# Substitutions in a minibinder against an HPr family phosphocarrier protein

Target, an HPr family phosphocarrier protein from an Elusimicrobiota bacterium: MIEEEFVVKNKLGLHFKSANELVNRISRFKSIVKVMKDDEIADGKSILDLLCLCVSQNDKIKVIVDGEDEQEVIKVIRDLIEHNFYDTPLDNQQK

Starting design, a 90-residue minibinder: RSRRRFSDEELVDVLGRMSDEEVDRLADRLEEYTDSDEDYEEFMNIIKEAKRDRGISALEFFNALSDILDADEFIAFVNLVLEFVNPTFQ

Modelled complex:
């Protein structure tokens, strides 16, 4: 089991497209993934669960990964968060 | 912490149980958020395929929606579905 804390830096936080990217990247792995904010826990493989956390820019989250492929999964998650979920940041917002 | 709202699969299951009339009302409420008749029609096609296609996964469903809904539209969609199934809703 791996636990690691992150600060989400992308402007819209963990919104539909960033949550969708996370789930797409980790769904193939066998590990259980949980994402926590404050006292709330979300299934890291559920877009709706992730959105219910209401993670905004600069929020701290804890990621818990538990399974046979947990080392690979945490590396994927770390890469996503460090690159702001590869989300289109500035020029693609609501007009 | 044990309080879970909806899983992605539960949302698809709710849509599968909604009548065509209920789905049409959901879509009518979402129409004010869509700017294009083509996007509205594609949204409706995705919903109808989710109801009829016995094999569509929640991830496939949300991937299709991500091509046509922005974040505000998606949040509106989810909120409307939650209102249909929320016990505090009429």
């Amino acid at each position: 089991m791996i636990e690691e804390e992150f600060v989400v830096k992308n402007k819209l936080g963990l919104h539909f497209k960033s949550a969708n990217e996370l789930v797409n990247r980790i769904s193939r792995f066998k590990s259980i993934v949980k994402v926590m904010k404050d006292d709330e826990i979300a299934d890291g493989k559920s877009i709706l669960d992730l959105l219910c956390l209401c993670v905004s820019q600069n929020d701290k989250i804890k990621v818990i990964v538990d399974g046979e492929d947990e080392q690979e999964v945490i590396k994927v998650i770390r890469d996503l968060i460090e690159h702001n979920f590869y989300d289109t940041p500035l020029d693609n917002q609501q007009k | 912490r044990s309080r879970r709202r909806f899983s992605d699969e539960e949302l698809v299951d709710v849509l599968g149980r909604m009548s065509d009339e209920e789905v049409d009302r959901l879509a009518d409420r979402l129409e004010e958020y869509t700017d294009s008749d083509e996007d509205y029609e594609e949204f409706m096609n995705i919903i109808k395929e989710a109801k009829r296609d016995r094999g569509i996964s929640a991830l496939e469903f949300f991937n299709a929606l991500s091509d046509i809904l922005d974040a505000d539209e998606f949040i509106a969609f989810v909120n409307l579905v939650l209102e249909f199934v929320n016990p505090t809703f009429q």

The site centres on the target's hydrophobic Phe16, Ile47, Leu48 and Leu51, bordered by polar residues such as His15, Asn20, Asn24 and Ser46. The binder meets it mainly with helices 1, 4 and 5. All structures and binding outcomes here come from computation, not experiment.

## Phenylalanine in place of Leu59, glutamate in place of Asp70, tyrosine in place of Phe74

The binder's Leu59, in helix 4, rests on target Val23 and Asn24. Its loop residue Asp70 grazes Phe16, and Phe74, in helix 5, lies against Phe16, Leu48 and Leu51. Predicted affinity is lower. No reliable pose emerges, and any of the three substitutions could be responsible.

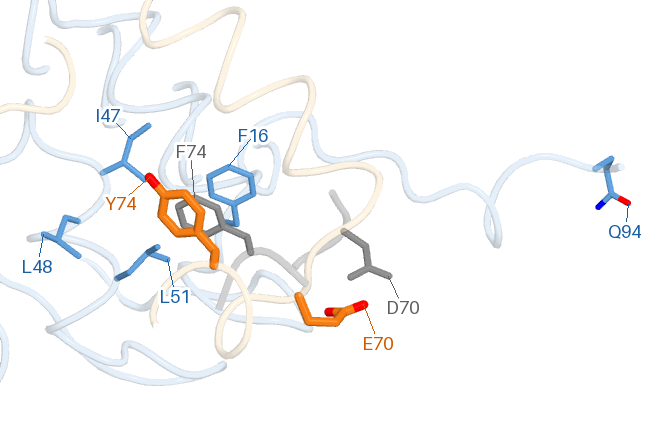
Tyr74 and Glu70 with target Phe16, Ile47, Leu48, Leu51 and Gln94, showing old side chains in gray, new ones in orange and target residues in blue. Each close-up shows one of several predicted models, with close polar atoms joined by dashes; the description keeps to bonds found in a majority of the models.

## Serine in place of Arg1

Arg1, at the binder's tip, has no lasting contact with the target. Predicted binding is essentially unchanged. Serine makes no steady contact either, and the starting sequence remains the working design.

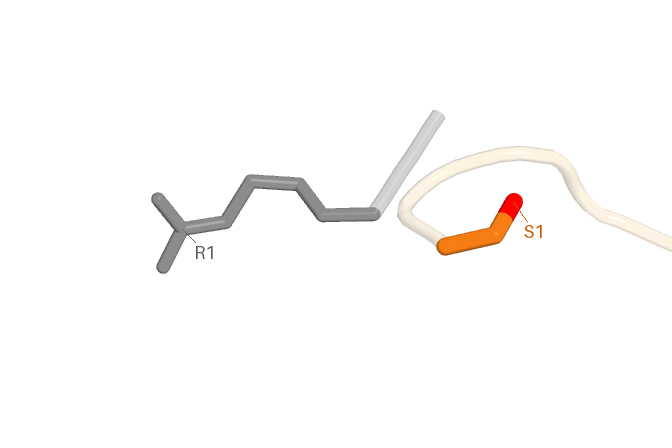
Serine in place of Arg1, with the old binder overlaid on the new pose and no target residue near enough to draw.

## Tyrosine in place of Arg1 and of Phe74

This design pairs a position outside the interface with the ring touching target Phe16, Leu48 and Leu51. The result is a predicted loss, with no dependable pose. Position 74 is the likelier cause, given its contacts, but is not isolated here.

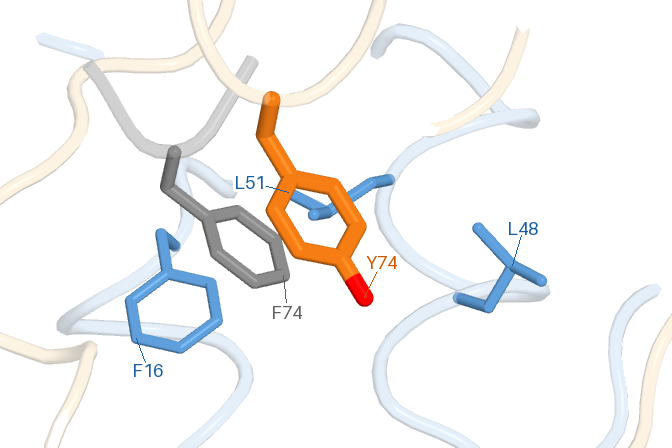
Tyrosine in place of Phe74, with target Phe16, Leu48 and Leu51.

## Valine in place of Ser66

The binder's Ser66, in helix 4, sits against target Phe16. This design is predicted to bind much more tightly and becomes the working design. Valine touches Lys17 and Asn20 as well as Phe16, and the neighbouring binder residue Leu65 now reaches Phe16 too. A compact nonpolar side chain probably covers the aromatic ring better than serine's hydroxyl does.

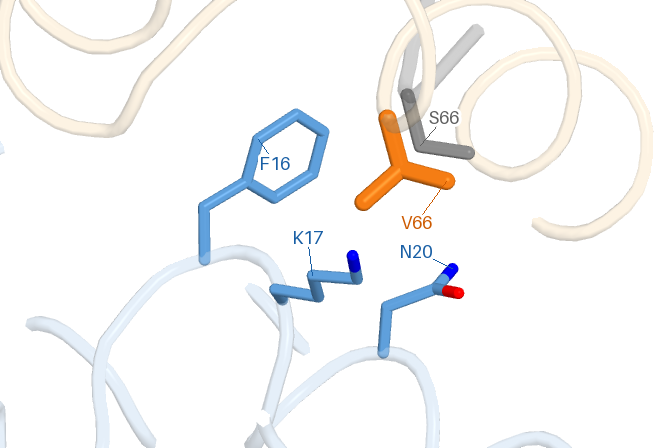
Valine in place of Ser66, with target Phe16, Lys17 and Asn20.

## Tyrosine in place of Phe74

This time the only change is a hydroxyl on the ring that meets target Phe16, Leu48 and Leu51. The predicted loss is large, and the binder cannot be placed with confidence. The hydroxyl may crowd this greasy patch or be buried without a hydrogen-bond partner.

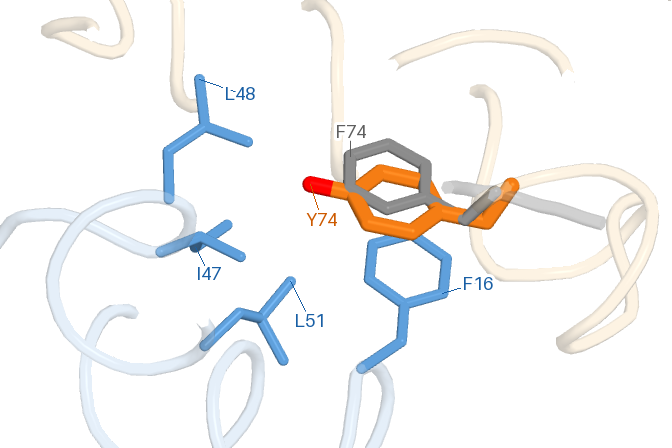
Tyrosine in place of Phe74, with target Phe16, Ile47, Leu48 and Leu51.

## Valine in place of Ser7, leucine in place of Asn63

The binder's Ser7, in a loop, brushes target Leu48, while Asn63, in helix 4, hydrogen-bonds to Asn20 and Asn24. Predicted affinity is far lower, and the pose is uncertain. Leucine's side chain cannot make those hydrogen bonds, a plausible cause, although Val7 may contribute.

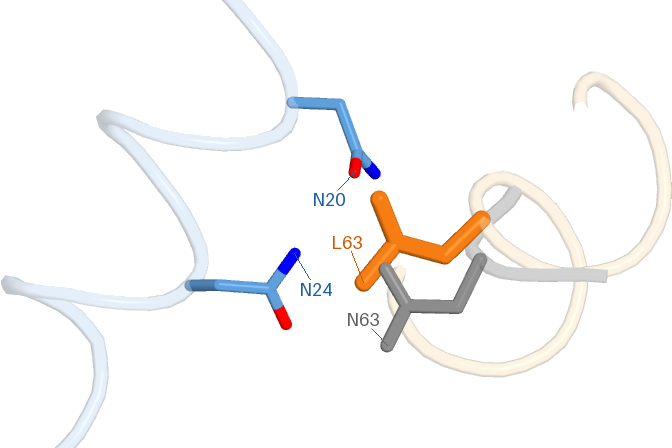
Leucine in place of Asn63, overlaid on the earlier pose, with target Asn20 and Asn24.

## Histidine in place of Ala71

Ala71, in the binder's helix 5, touches target His15. The substitution is predicted to improve binding and joins the working design. Histidine keeps that contact, reaches Leu51 and hydrogen-bonds to the backbone of Phe16. Its ring seems to suit the edge of the hydrophobic patch, offering both packing surface and a polar group.

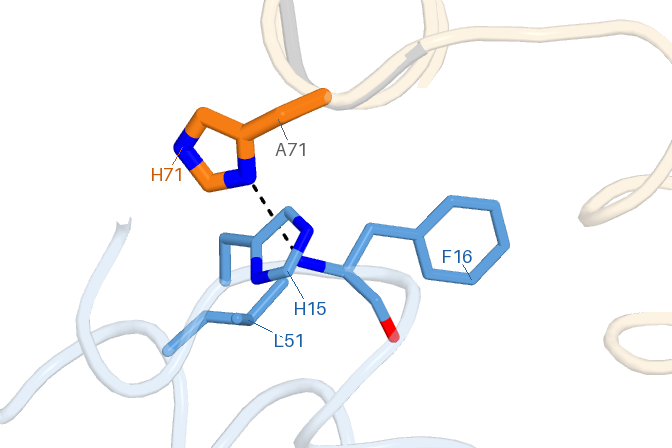
Histidine in place of Ala71, with target His15, Phe16 and Leu51.

## Phenylalanine in place of Leu11, glutamine in place of Asp39, isoleucine in place of Leu69

The binder's Leu11, in helix 1, leans on target Leu48. Asp39, in helix 3, is outside the interface, and the loop residue Leu69 just reaches Phe16. Together the substitutions give a predicted gain, and all three are carried forward. Each position keeps the same partners, or lack of them, so the contacts do not explain the gain. Phenylalanine may cover Leu48 more fully, but its share is unknown.

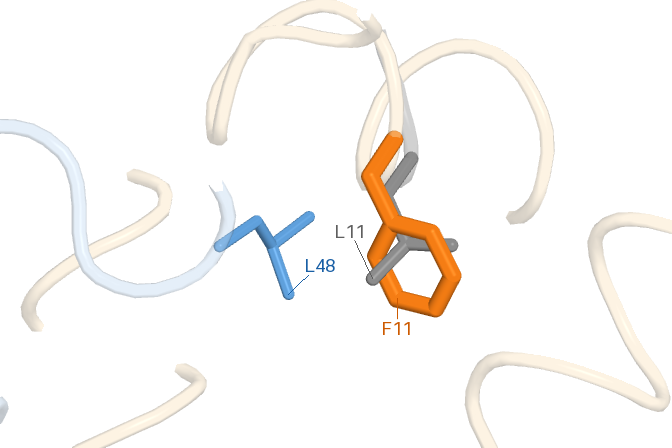
Phenylalanine in place of Leu11, with target Leu48.

## Histidine in place of Arg4, leucine in place of Val66, asparagine in place of Asp70

The binder's Arg4 has no stable partner on the target, Val66 contacts Phe16, Lys17 and Asn20, and Asp70 skims Phe16. This design is predicted to bind much more weakly. The contacts at all three positions persist and offer no explanation. Leucine may fit valine's space poorly, though it is not tested alone.

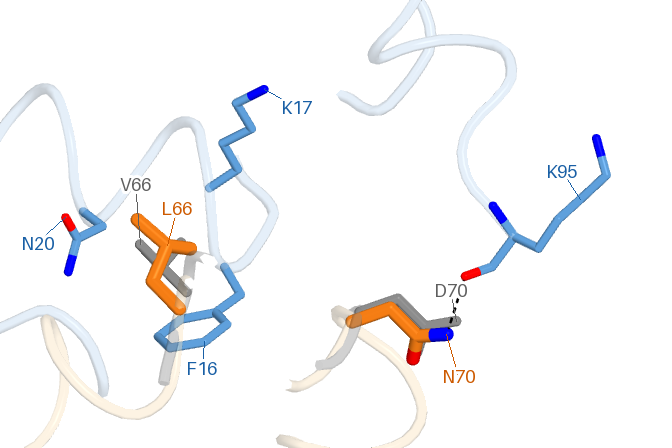
Leu66 and Asn70 with target Phe16, Lys17, Asn20 and Lys95.

## Tyrosine in place of Phe74, alongside Phe11 and His71

Phe74 still rests on target Phe16, Leu48 and Leu51 in the working design. Replacing it is predicted to impair binding severely. Tyrosine keeps all three partners, but the binder's Phe62 loses contact with Leu48. The hydroxyl therefore seems to disturb neighbouring packing even when the ring finds its place.

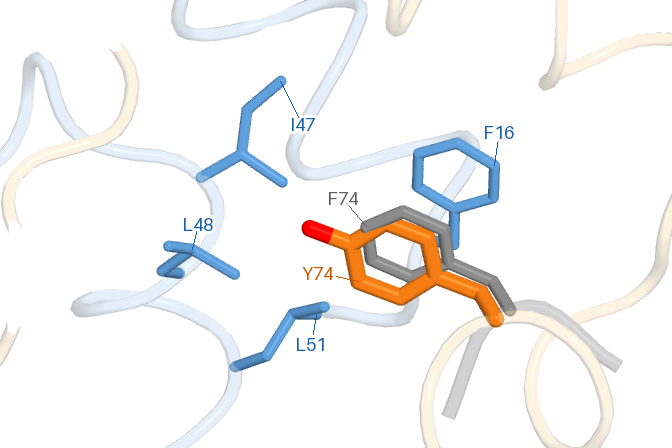
Tyr74 replacing phenylalanine among target Phe16, Ile47, Leu48 and Leu51.

## Isoleucine in place of Asp8, glutamine in place of Val66, threonine in place of His71

The binder's Asp8, in helix 1, nestles against target Ser46 and Ile47, hydrogen-bonding to Ser46 and the backbone of Ile47 and Leu48. Val66 and His71 both engage Phe16 and its neighbours. A large predicted loss follows, with no trustworthy pose. Isoleucine cannot accept hydrogen bonds as the carboxylate does, glutamine puts an amide beside Phe16, and threonine lacks histidine's reach. Any or all may matter.

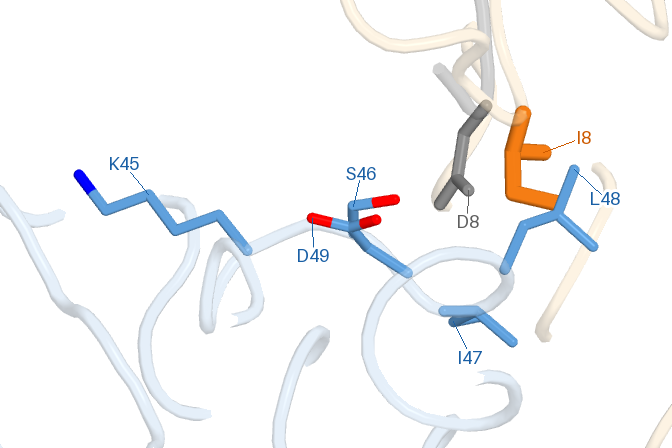
Isoleucine in place of Asp8, overlaid on the earlier pose, with target Lys45, Ser46, Ile47, Leu48 and Asp49.

## Methionine in place of Leu59 and of His71, tyrosine in place of Val78

The binder's Leu59 covers target Val23 and Asn24, His71 touches His15 and Leu51 while bonding to the Phe16 backbone, and Val78, in helix 5, meets Leu48. Predicted affinity is much lower. Met59 loses Val23, and Met71 lies against His15, Phe16 and Leu51 without the hydrogen bond. Tyr78 still touches Leu48. The lost interactions or tyrosine's bulk could account for the drop.

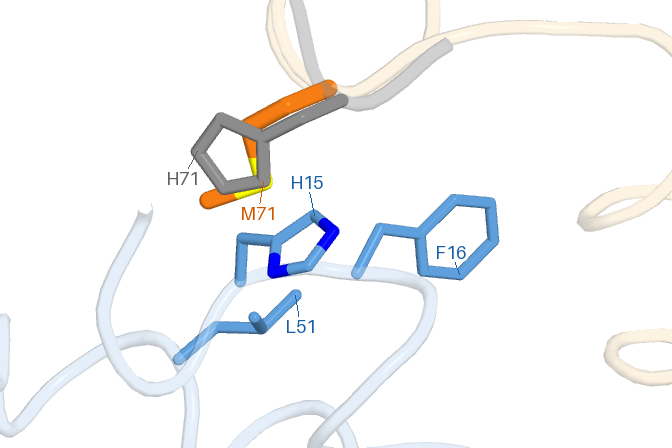
Methionine in place of His71, with target His15, Phe16 and Leu51.

## Leucine in place of Phe11 and of Phe62, histidine in place of Phe74

All three binder rings touch target Leu48. Phe62, in helix 4, also meets Phe16 and Ile47, and Phe74 meets Phe16 and Leu51. The combination is predicted to impair binding greatly, and its placement is unresolved. Smaller or more polar side chains probably leave the hydrophobic patch poorly covered.

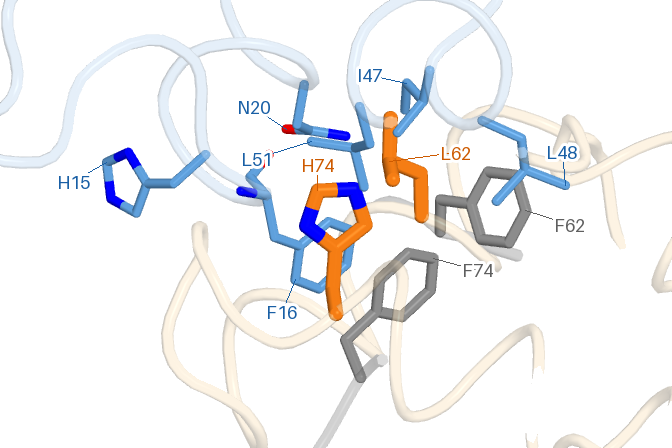
Leu62 and His74, overlaid on the earlier pose, with target His15, Phe16, Asn20, Ile47, Leu48 and Leu51.

## Isoleucine in place of Val66, glutamine in place of Phe74

The binder's Val66 and Phe74 both press on target Phe16. Here the predicted loss is large, and no convincing pose forms. A polar amide at 74 is the natural suspect, given the results with tyrosine, but isoleucine's extra carbon could also crowd position 66.

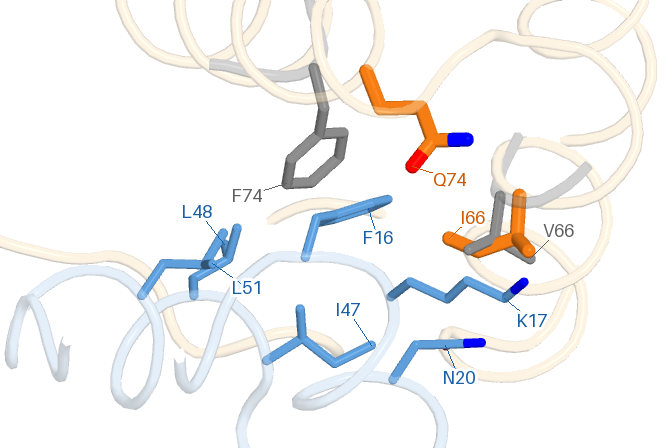
Ile66 and Gln74 with target Phe16, Lys17, Asn20, Ile47, Leu48 and Leu51.

## Asparagine in place of Asp70, glutamine in place of Glu73

The binder's Asp70 lightly touches target Phe16, while Glu73, in helix 5, has no steady contact. Predicted affinity is higher, and both substitutions enter the working design. Asn70 now brushes Gln94 and Lys95 as well as Phe16, and Gln73 stays clear. Such faint contacts explain little, though removing two negative charges may reduce repulsion with an acidic target. The gain also suggests that Asn70 was not the main problem when combined with His4 and Leu66.

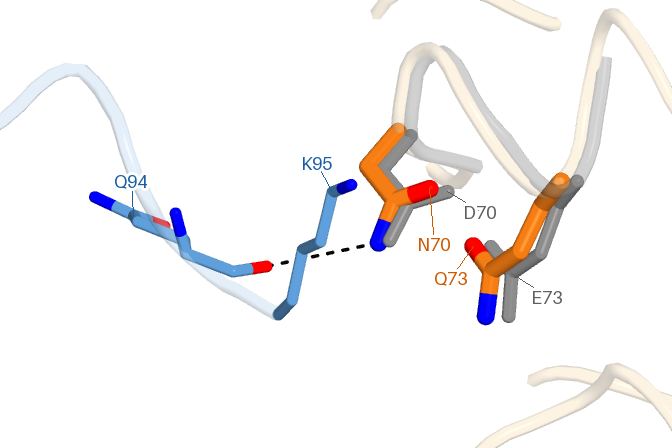
Asn70 and Gln73 with target Gln94 and Lys95.

## Tyrosine in place of Phe89

Phe89, in the binder's tail, makes no persistent contact with the target. Predicted affinity holds about level. Tyrosine also stays out of the interface and is not carried forward.

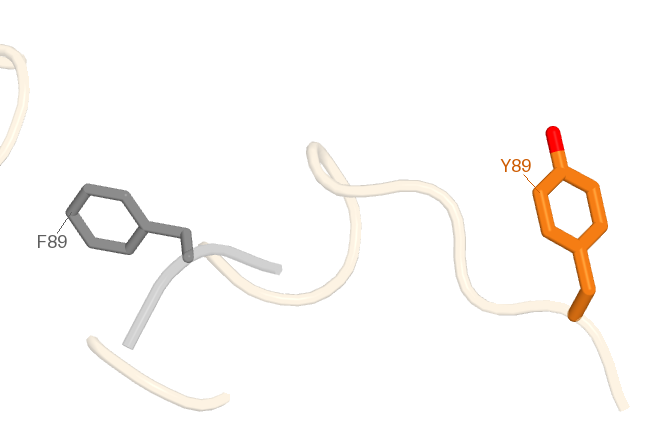
Tyrosine in place of Phe89, with the old binder overlaid on the new pose and no target residue near enough to draw.

## The final design

The best design overall carries Phe11, Gln39, Val66, Ile69, Asn70, His71 and Gln73: RSRRRFSDEEFVDVLGRMSDEEVDRLADRLEEYTDSDEQYEEFMNIIKEAKRDRGISALEFFNALVDIINHDQFIAFVNLVLEFVNPTFQ

It is predicted to bind far more tightly than the start, with a confidently modelled interface. The binder's Arg5, originally against target Cys52, forms salt bridges with Glu40 and Asp49. Ile69 rests on Phe16 and Asp72 on Lys95, while His71 keeps its His15 contact and backbone hydrogen bond.

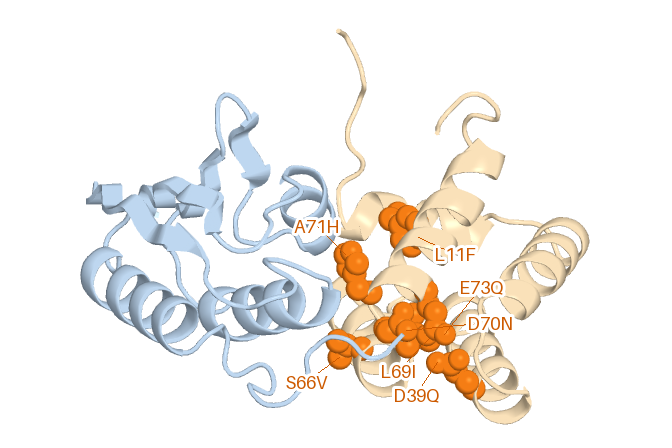
The whole final complex, with the target pale blue, the binder pale orange and side chains that differ from the start as orange spheres.

## What this target wants

The predictions favor close nonpolar cover of target Phe16, Ile47, Leu48 and Leu51, supplied by the binder's Phe62 and Phe74 with Phe11, Leu65, Val66, Ile69 and Val78. Valine at 66 gives the largest predicted gain from a single substitution. Around this core, they favor histidine at 71, reaching the Phe16 backbone, and neutral amides at 70 and 73, tested as a pair. They also support keeping Asp8 at target Ser46 and the adjoining backbone, Asn63 at Asn20 and Asn24, and Leu59 on Val23, although these are changed only in combinations.

The clearest thing to avoid is a polar group at 74, where even tyrosine's hydroxyl brings a large predicted loss. Side chains larger than valine at 66, and nonpolar replacements for the hydrogen-bonding residues at 8, 63 and 71, also appear only in designs predicted to bind more weakly, though none is tested alone.